User: The target is NADH dehydrogenase [ubiquinone] 1 alpha subcomplex subunit 5 from Boreoeutheria, part of mitochondrial complex I.

Target sequence: MAGLLKKTTGLVGLAVCESPHKRLRILYTKILHVVQQMPKSAAYRKYTEQITNEKLSMVKVESDVKKLEDQLQGGQIEEVILQAENELSWQEK

Starting antibody Fv: VH: QVQLVQSGAEVKKPGSSVKVSCKASGYTINGYYLNWVRQAPGQGLEWMGRVLLGYDKTDYAEKFKKRVTITADKSTSTAYMELSSLRSEDTAVYYCARTHPLHGALDYWGQGTLVTVSS VL: EIVLTQSPDFQSVTPKEKVTITCSANSAVYYVYWYQQKPDQSPKLWVHGANNLASGVPSRFSGSGSGTDFTLTINSLEAEDAATYYCHHNRRSSQTFGGGTKVEIK

The two are predicted to dock like this:
Amino acid sequence: MAGLLKKTTGLVGLAVCESPHKRLRILYTKILHVVQQMPKSAAYRKYTEQITNEKLSMVKVESDVKKLEDQLQGGQIEEVILQAENELSWQEK
Amino acid sequence: QVQLVQSGAEVKKPGSSVKVSCKASGYTINGYYLNWVRQAPGQGLEWMGRVLLGYDKTDYAEKFKKRVTITADKSTSTAYMELSSLRSEDTAVYYCARTHPLHGALDYWGQGTLVTVSS
Amino acid sequence: EIVLTQSPDFQSVTPKEKVTITCSANSAVYYVYWYQQKPDQSPKLWVHGANNLASGVPSRFSGSGSGTDFTLTINSLEAEDAATYYCHHNRRSSQTFGGGTKVEIK
């Protein structure tokens, strides 16, 4: 049974996310909105748009959480969410 | 400014241990990986392991996992790397470096800590 | 374990000439990263992803490649480019570096 929600991440302080696709779509969309306020010539905008669009495309296409984790290469999906949250926090300062 | 500031150079005898510190500042450190990379004189870069700051997660290179311990102190924003049972071939510069959360490269590096192991 | 093999180990190149450094993986990786290191200095991130130059990196540098074969190119060598260059992968919990390529001015 692929897609069953796990009970724990195994990491203290990092809770299981019940809707990881929805959370990641929100986070990546917000990251894109922030960088699109920057000049098109800005290096940070260029690479951040590229990488974030690639990840967002994977989230939109791959429905299986385990396969998505393998494609994103960021560890458990909750770690990937944490990485996206950290990037957004960096941007909004 | 992101800064990674490491402890000073050390001279150690074979069989002893060394603990190198790396203090992070200029960003919210929680949820970032901090890596340890070493470089022996005239040699290349060698990844030793990493810690996910703010969480209980470490990963070690197979070569070092029996002798290295990587820890962190949240209250001081400091990571530590301890290498035990030192040998002369452990003489190297030890670096800490941060993983960028989106692209995965080591985007900021500490200044390095020279550890010399000699009898 | 993914092994990265850099070639050549060493290049002595006339100023303004092209420098090509290769990095070959023994199995596919999504990204390699490139670092520049000068004597007695920490490595610096130079190129990440396919061809994304780090801040302050001159446009004469470029990265290319995918799968197992990657290239760092300097299209017209300048004196300040003399350094050692390393490739690196960060696939899952395993990371390795290539052996390095030292570039000198002839």

Where is the site?

Advisor: It is mostly helical. The light chain lies near target Tyr47, Gln50 and Glu54, while the heavy chain extends to Glu79, Asn86 and Trp90. Binder residues are marked heavy or light, unmarked residues are the target's, and numbering is sequential along each chain. Every structure and outcome here is computed, not measured.

User: With the starting design as the baseline, what do heavy Gly26→Leu, heavy Gly31→Val and light Tyr31→Lys do?

Advisor: They give a large predicted loss. No reliable binding arrangement emerges, so the cause is uncertain. Valine may crowd the spot where heavy Gly31's backbone hydrogen-bonds to Asn86.

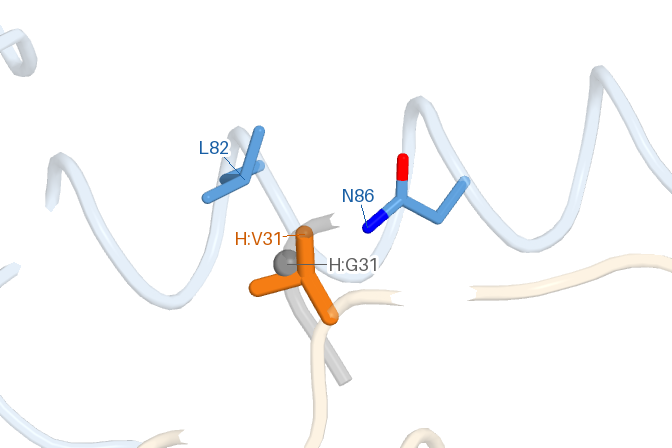
Heavy Gly31→Val beside Leu82 and Asn86, with the old side chain gray, the new one orange and target residues blue. In every panel, a dashed line is a polar contact in that particular model; some don't hold up in repeat predictions, and the text doesn't count them.

User: And heavy Leu102→Tyr, light Tyr31→Phe and light Arg91→His?

Advisor: This is a much poorer predicted binder, again without a dependable structure. Phenylalanine lacks the hydroxyl that light Tyr31 can offer Glu54, and tyrosine may be too bulky for heavy Leu102's place against Lys55 and Glu87.

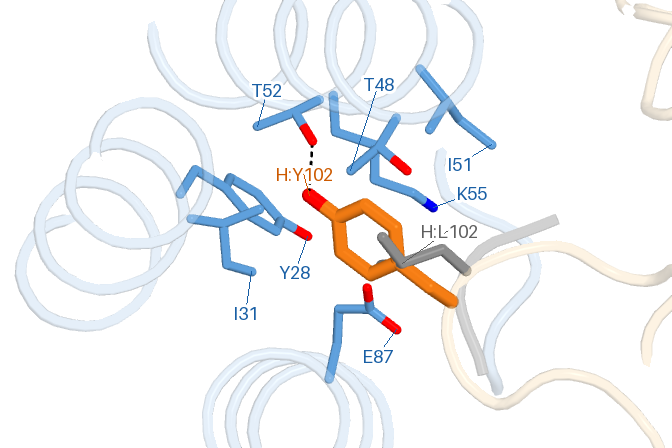
Heavy Leu102→Tyr among Ile31, Ile51, Lys55 and Glu87.

User: What about heavy His103→Trp, light Asn52→Tyr and light Arg92→His?

Advisor: The design is predicted to bind more tightly and becomes the baseline. Heavy His103 rests on Tyr47 and Ile51, whereas tryptophan spans Tyr44 and Tyr47 and hydrogen-bonds to Thr48. Light Tyr52 retains asparagine's Tyr47 contact and Gln50 hydrogen bond, adding packing against Lys46 and Gln50. Heavy His100 also gains hydrogen bonds to Tyr44 and Glu87, while light His92 stays peripheral. Larger rings with polar groups plausibly suit this aromatic patch, though no substitution is isolated.

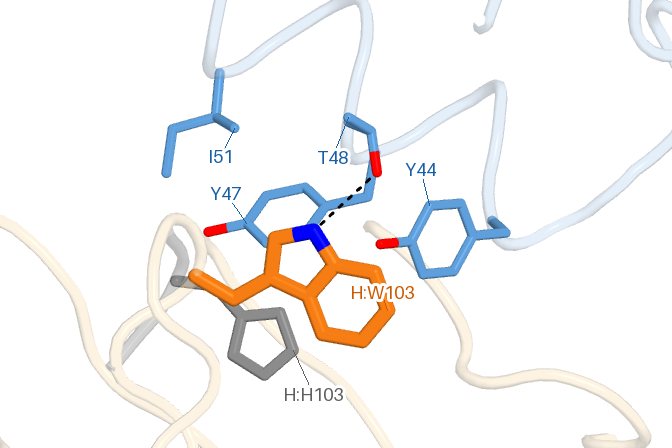
Heavy His103→Trp with Tyr44, Tyr47, Thr48 and Ile51.

User: How do heavy Tyr33→Glu, light Tyr31→Met and light His92→Gln fare?

Advisor: The predicted loss is large. At heavy 33, the hydrogen bond moves from Glu79 to Gln83, and a negative charge near Glu79 may be unfavorable. Light Met31 loses tyrosine's Glu54 bond and most of its Ile51 contact. Light Gln92 settles against Gln73 and Gly75, apparently without compensating.

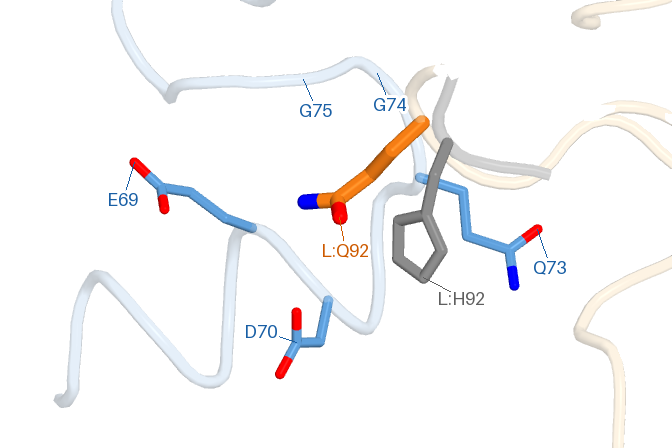
Light His92→Gln near Asp70, Gln73 and Gly75.

User: What follows from heavy Gly31→Asn, Pro101→Gly and Trp103→His?

Advisor: Binding is predicted to be much weaker. Heavy Asn31 adds a hydrogen bond to Asn86, but glycine gives up heavy Pro101's packing on Gln83, Asn86 and Glu87, and may loosen the loop. Heavy His103 reaches neither Tyr44 nor Thr48.

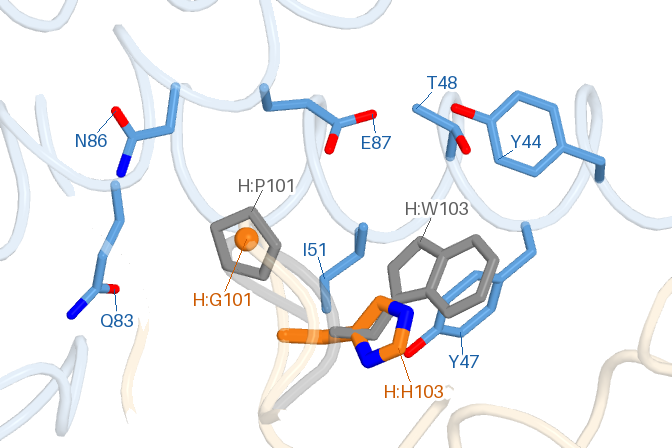
Heavy Trp103→His and Pro101→Gly with Tyr44, Tyr47, Gln83 and Glu87.

User: And heavy Tyr33→Asn, light His48→Ser and light Leu53→Pro?

Advisor: This is a better predicted binder, so all three join the baseline. Heavy Asn33 drops tyrosine's hydrogen bond to Glu79, while heavy Lys57 gains a salt bridge to that glutamate. Light Ser48, in the framework, still meets Tyr47, and light Pro53 only grazes Ala43, as leucine does. The charge pair may help, but these modest changes leave the gain partly unexplained.

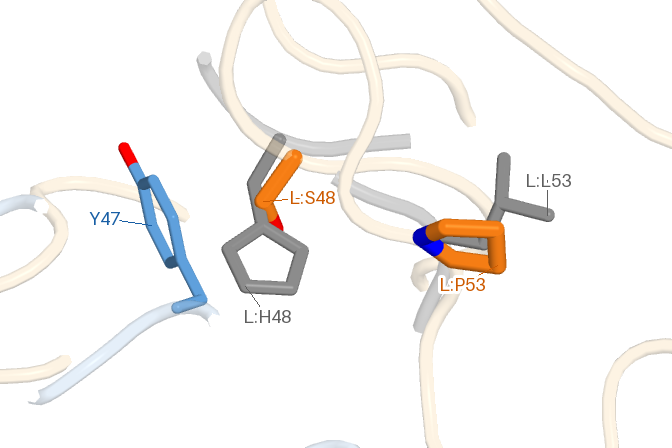
Light His48→Ser and Leu53→Pro near Tyr47.

User: What happens with heavy Tyr27→Gly, heavy Leu52→Ile and light Tyr52→Leu?

Advisor: A large predicted loss results. Heavy Gly27 has no ring to lay against Trp90, and neighboring contacts with Asn86 disappear. Light Leu52 preserves the packing but cannot hydrogen-bond to Gln50 through its side chain. Heavy 52 remains marginal beside Glu79.

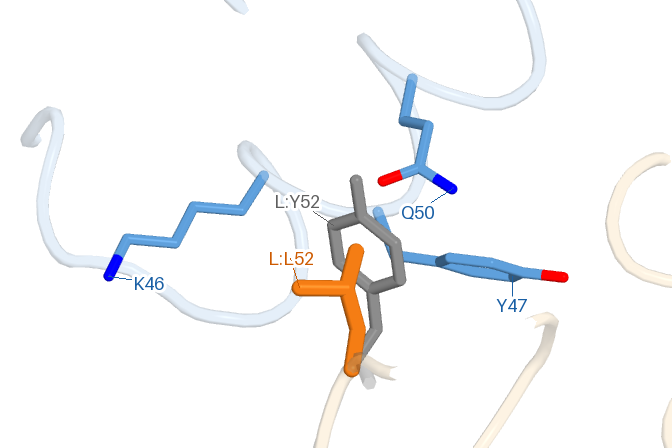
Light Tyr52→Leu against Lys46, Tyr47 and Gln50.

User: How about heavy Pro101→Arg, heavy Trp103→Gly and light Ser48→Pro?

Advisor: The variant is predicted to bind far more weakly. Heavy Arg101 forms a salt bridge with Glu87, and light Pro48 stays on Tyr47. Heavy Gly103, however, leaves tryptophan's place against Tyr44 and Tyr47 empty, which probably costs more than the charge pair returns.

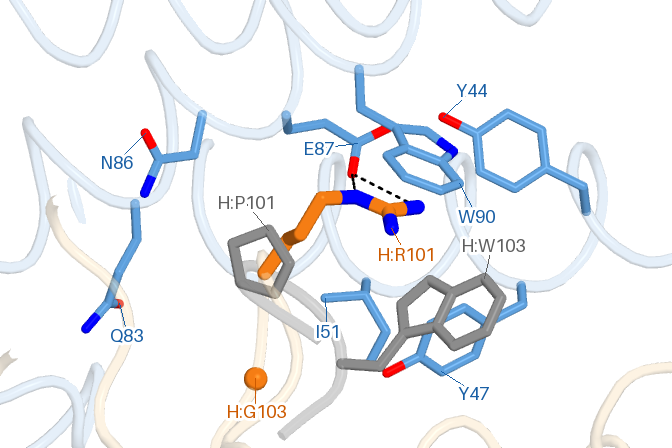
Heavy Pro101→Arg and Trp103→Gly with Tyr44, Tyr47, Glu87 and Trp90.

User: What of heavy Gly31→Asn, heavy Trp103→His and light Tyr52→Asn?

Advisor: They make a far poorer predicted binder. The model cannot place it with confidence, so its contacts are unknown. Shrinking both large aromatics around Tyr47 is a plausible cause.

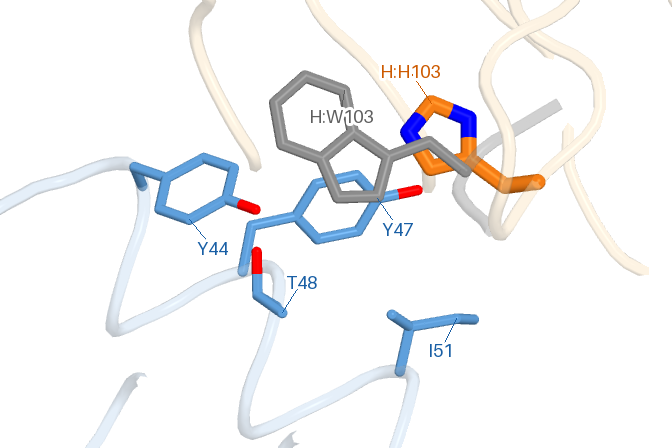
Heavy Trp103→His near Tyr44, Tyr47, Thr48 and Ile51.

User: And light Ser55→Met, Asn90→Trp and His92→Gly?

Advisor: Together they bring a large predicted loss. Light Trp90 reaches Gly74, but light Gly92 abandons histidine's packing on Gly74 and Gly75, and light Met55 loses serine's faint touch on Ala43. Glu79 also switches salt-bridge partners from heavy Lys57 to heavy Arg50, suggesting that the fit shifts.

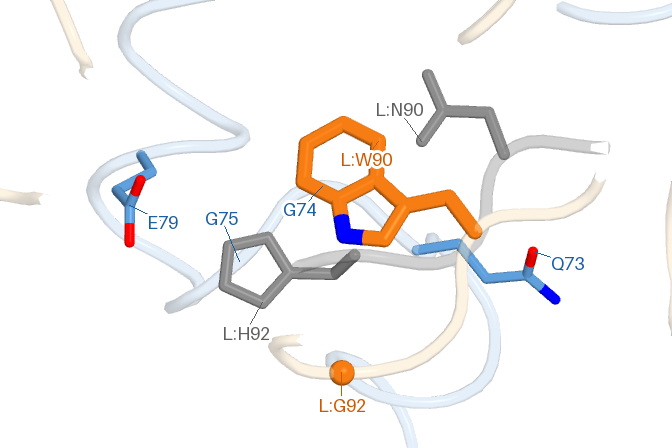
Light His92→Gly and Asn90→Trp by Gln73, Gly74, Gly75 and Glu79.

User: What do heavy Tyr27→Lys, heavy Trp103→Phe and light Arg91→Glu do?

Advisor: Predicted binding is much weaker. Heavy Lys27 and light Glu91 keep their predecessors' partners, Trp90 and Gln73. Heavy Phe103 sits on Tyr47 and Ile51, missing Tyr44 and lacking a donor for Thr48, so being aromatic may not be enough here.

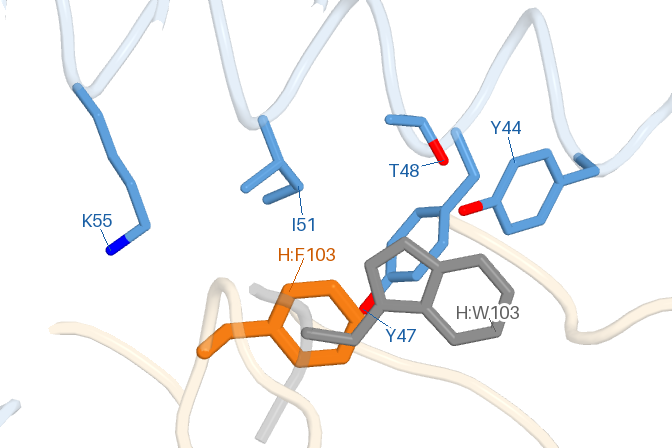
Heavy Trp103→Phe among Tyr44, Tyr47, Thr48 and Ile51.

User: How do heavy Tyr32→Leu, light Gly49→Val and light Tyr52→Met compare?

Advisor: They yield a much poorer predicted binder. Light Val49 adds packing on Tyr47 and Ile51, but light Met52 loses Gln50. Heavy Leu32 no longer holds Asn86, and heavy Gly31's backbone bond moves to Gln83. Extra hydrophobic contact seems a poor substitute for these interactions.

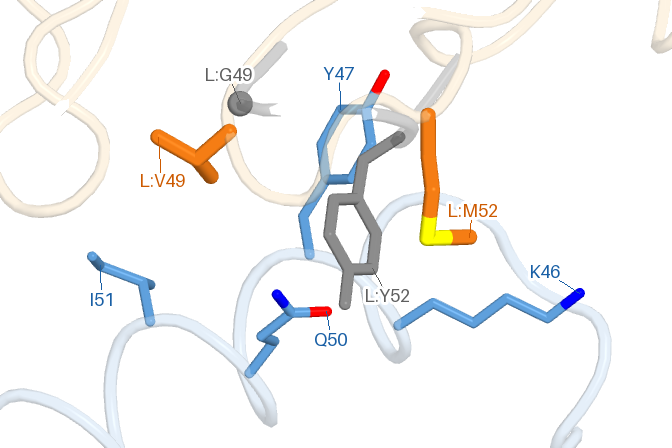
Light Tyr52→Met and Gly49→Val with Lys46, Tyr47, Gln50 and Ile51.

User: What about heavy Trp103→His, light Tyr52→Asn and light His92→Arg?

Advisor: Restoring these starting residues causes a large predicted loss. Hydrogen bonds to Thr48 and Gln50 survive, but packing on Tyr44, Lys46 and Gln50 goes, and light Arg92 leaves Gly74 and Gly75. This supports the trio as a group and suggests that those hydrogen bonds alone are insufficient.

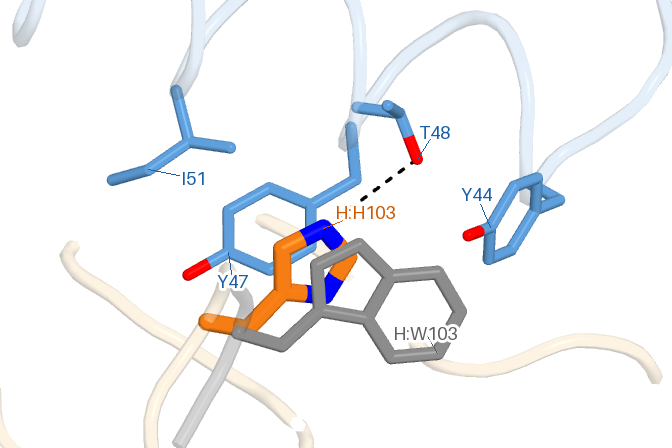
Heavy Trp103→His beside Tyr44, Tyr47, Thr48 and Ile51.

User: And heavy His100→Lys, heavy Leu102→Met and light Tyr33→Met?

Advisor: This design is predicted to bind much more weakly. Heavy Met102 extends leucine's contacts to Tyr28, Thr52, Gln83 and Ala84, while light Met33 loses a slight touch on Tyr47. Heavy Lys100 makes neither of histidine's hydrogen bonds to Tyr44 and Glu87, and heavy Trp103 loses Thr48. That polar network may matter more than the added packing.

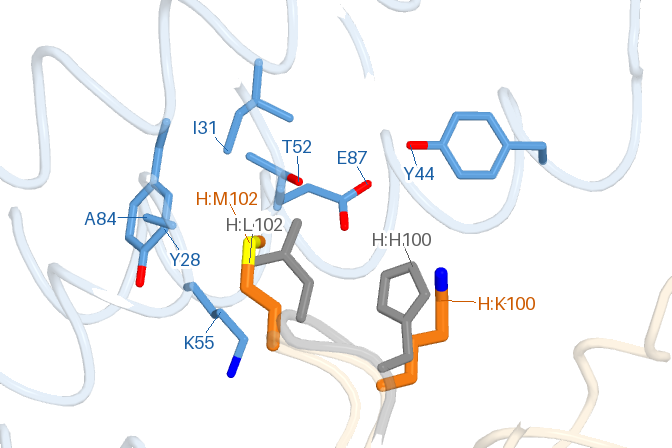
Heavy Leu102→Met and His100→Lys with Tyr28, Tyr44, Lys55 and Glu87.

User: What comes of light Tyr31→Ile, Tyr52→His and Arg91→Lys?

Advisor: The outcome is a large predicted loss. Light Ile31 trades Ile51 for Tyr47, and light Lys91 slips away from Gln73. Light His52 keeps all of tyrosine's partners, including the Gln50 bond, so the contacts hardly explain the size of the drop.

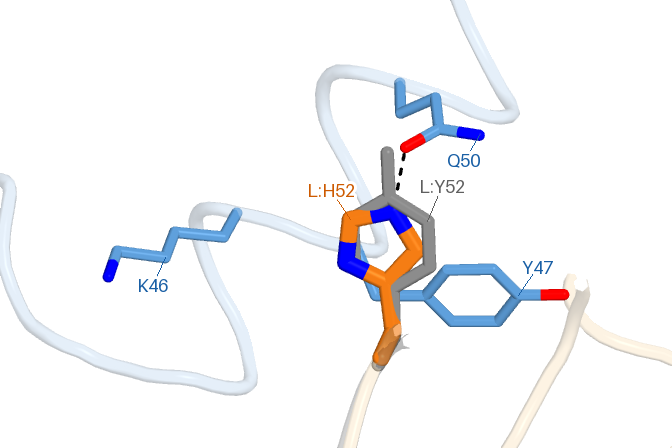
Light Tyr52→His against Lys46, Tyr47 and Gln50.

User: Which design is best overall?

Advisor: The baseline carrying heavy Tyr33→Asn and His103→Trp, with light His48→Ser, Asn52→Tyr, Leu53→Pro and Arg92→His. It is a far better predicted binder than the starting design, and its interface is modelled with confidence.

Final sequences: VH: QVQLVQSGAEVKKPGSSVKVSCKASGYTINGYNLNWVRQAPGQGLEWMGRVLLGYDKTDYAEKFKKRVTITADKSTSTAYMELSSLRSEDTAVYYCARTHPLWGALDYWGQGTLVTVSS VL: EIVLTQSPDFQSVTPKEKVTITCSANSAVYYVYWYQQKPDQSPKLWVSGANYPASGVPSRFSGSGSGTDFTLTINSLEAEDAATYYCHHNRHSSQTFGGGTKVEIK

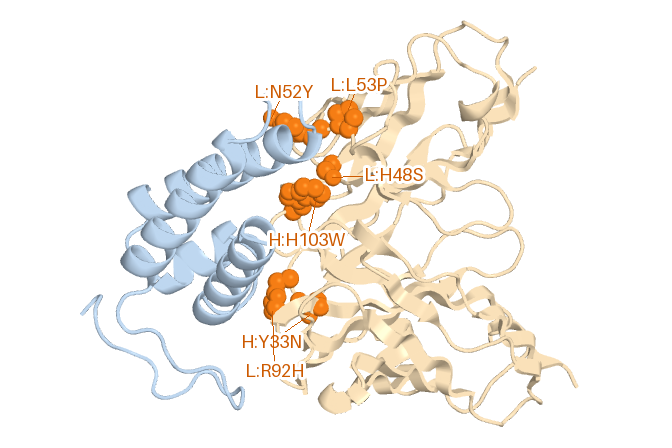
The final complex, with the target pale blue, the binder pale orange and side chains differing from the start as orange spheres.

User: What does this target want from a binder?

Advisor: The predictions favor large aromatics that can hydrogen-bond around Tyr47: tryptophan at heavy 103 for Tyr44 and Thr48, and tyrosine at light 52 for Lys46 and Gln50. Nearby, they favor heavy His100 bridging Tyr44 and Glu87, with compact, nonpolar heavy Pro101 and Leu102 beside it.

Further out, the preferred design sets heavy Tyr27 on Trp90, heavy Gly31 and Tyr32 on Asn86, and positively charged heavy Lys57 at Glu79, with small, neutral heavy Asn33 nearby. Light Tyr31 covers Ile51, while light Arg91 and His92 meet the Gln73 to Gly75 loop.

The predictions disfavor shrinking heavy 103, replacing tyrosine at light 31 or 52, enlarging heavy Gly31, and trading established hydrogen bonds for more packing. Because substitutions always come in groups, each single-position preference remains an inference.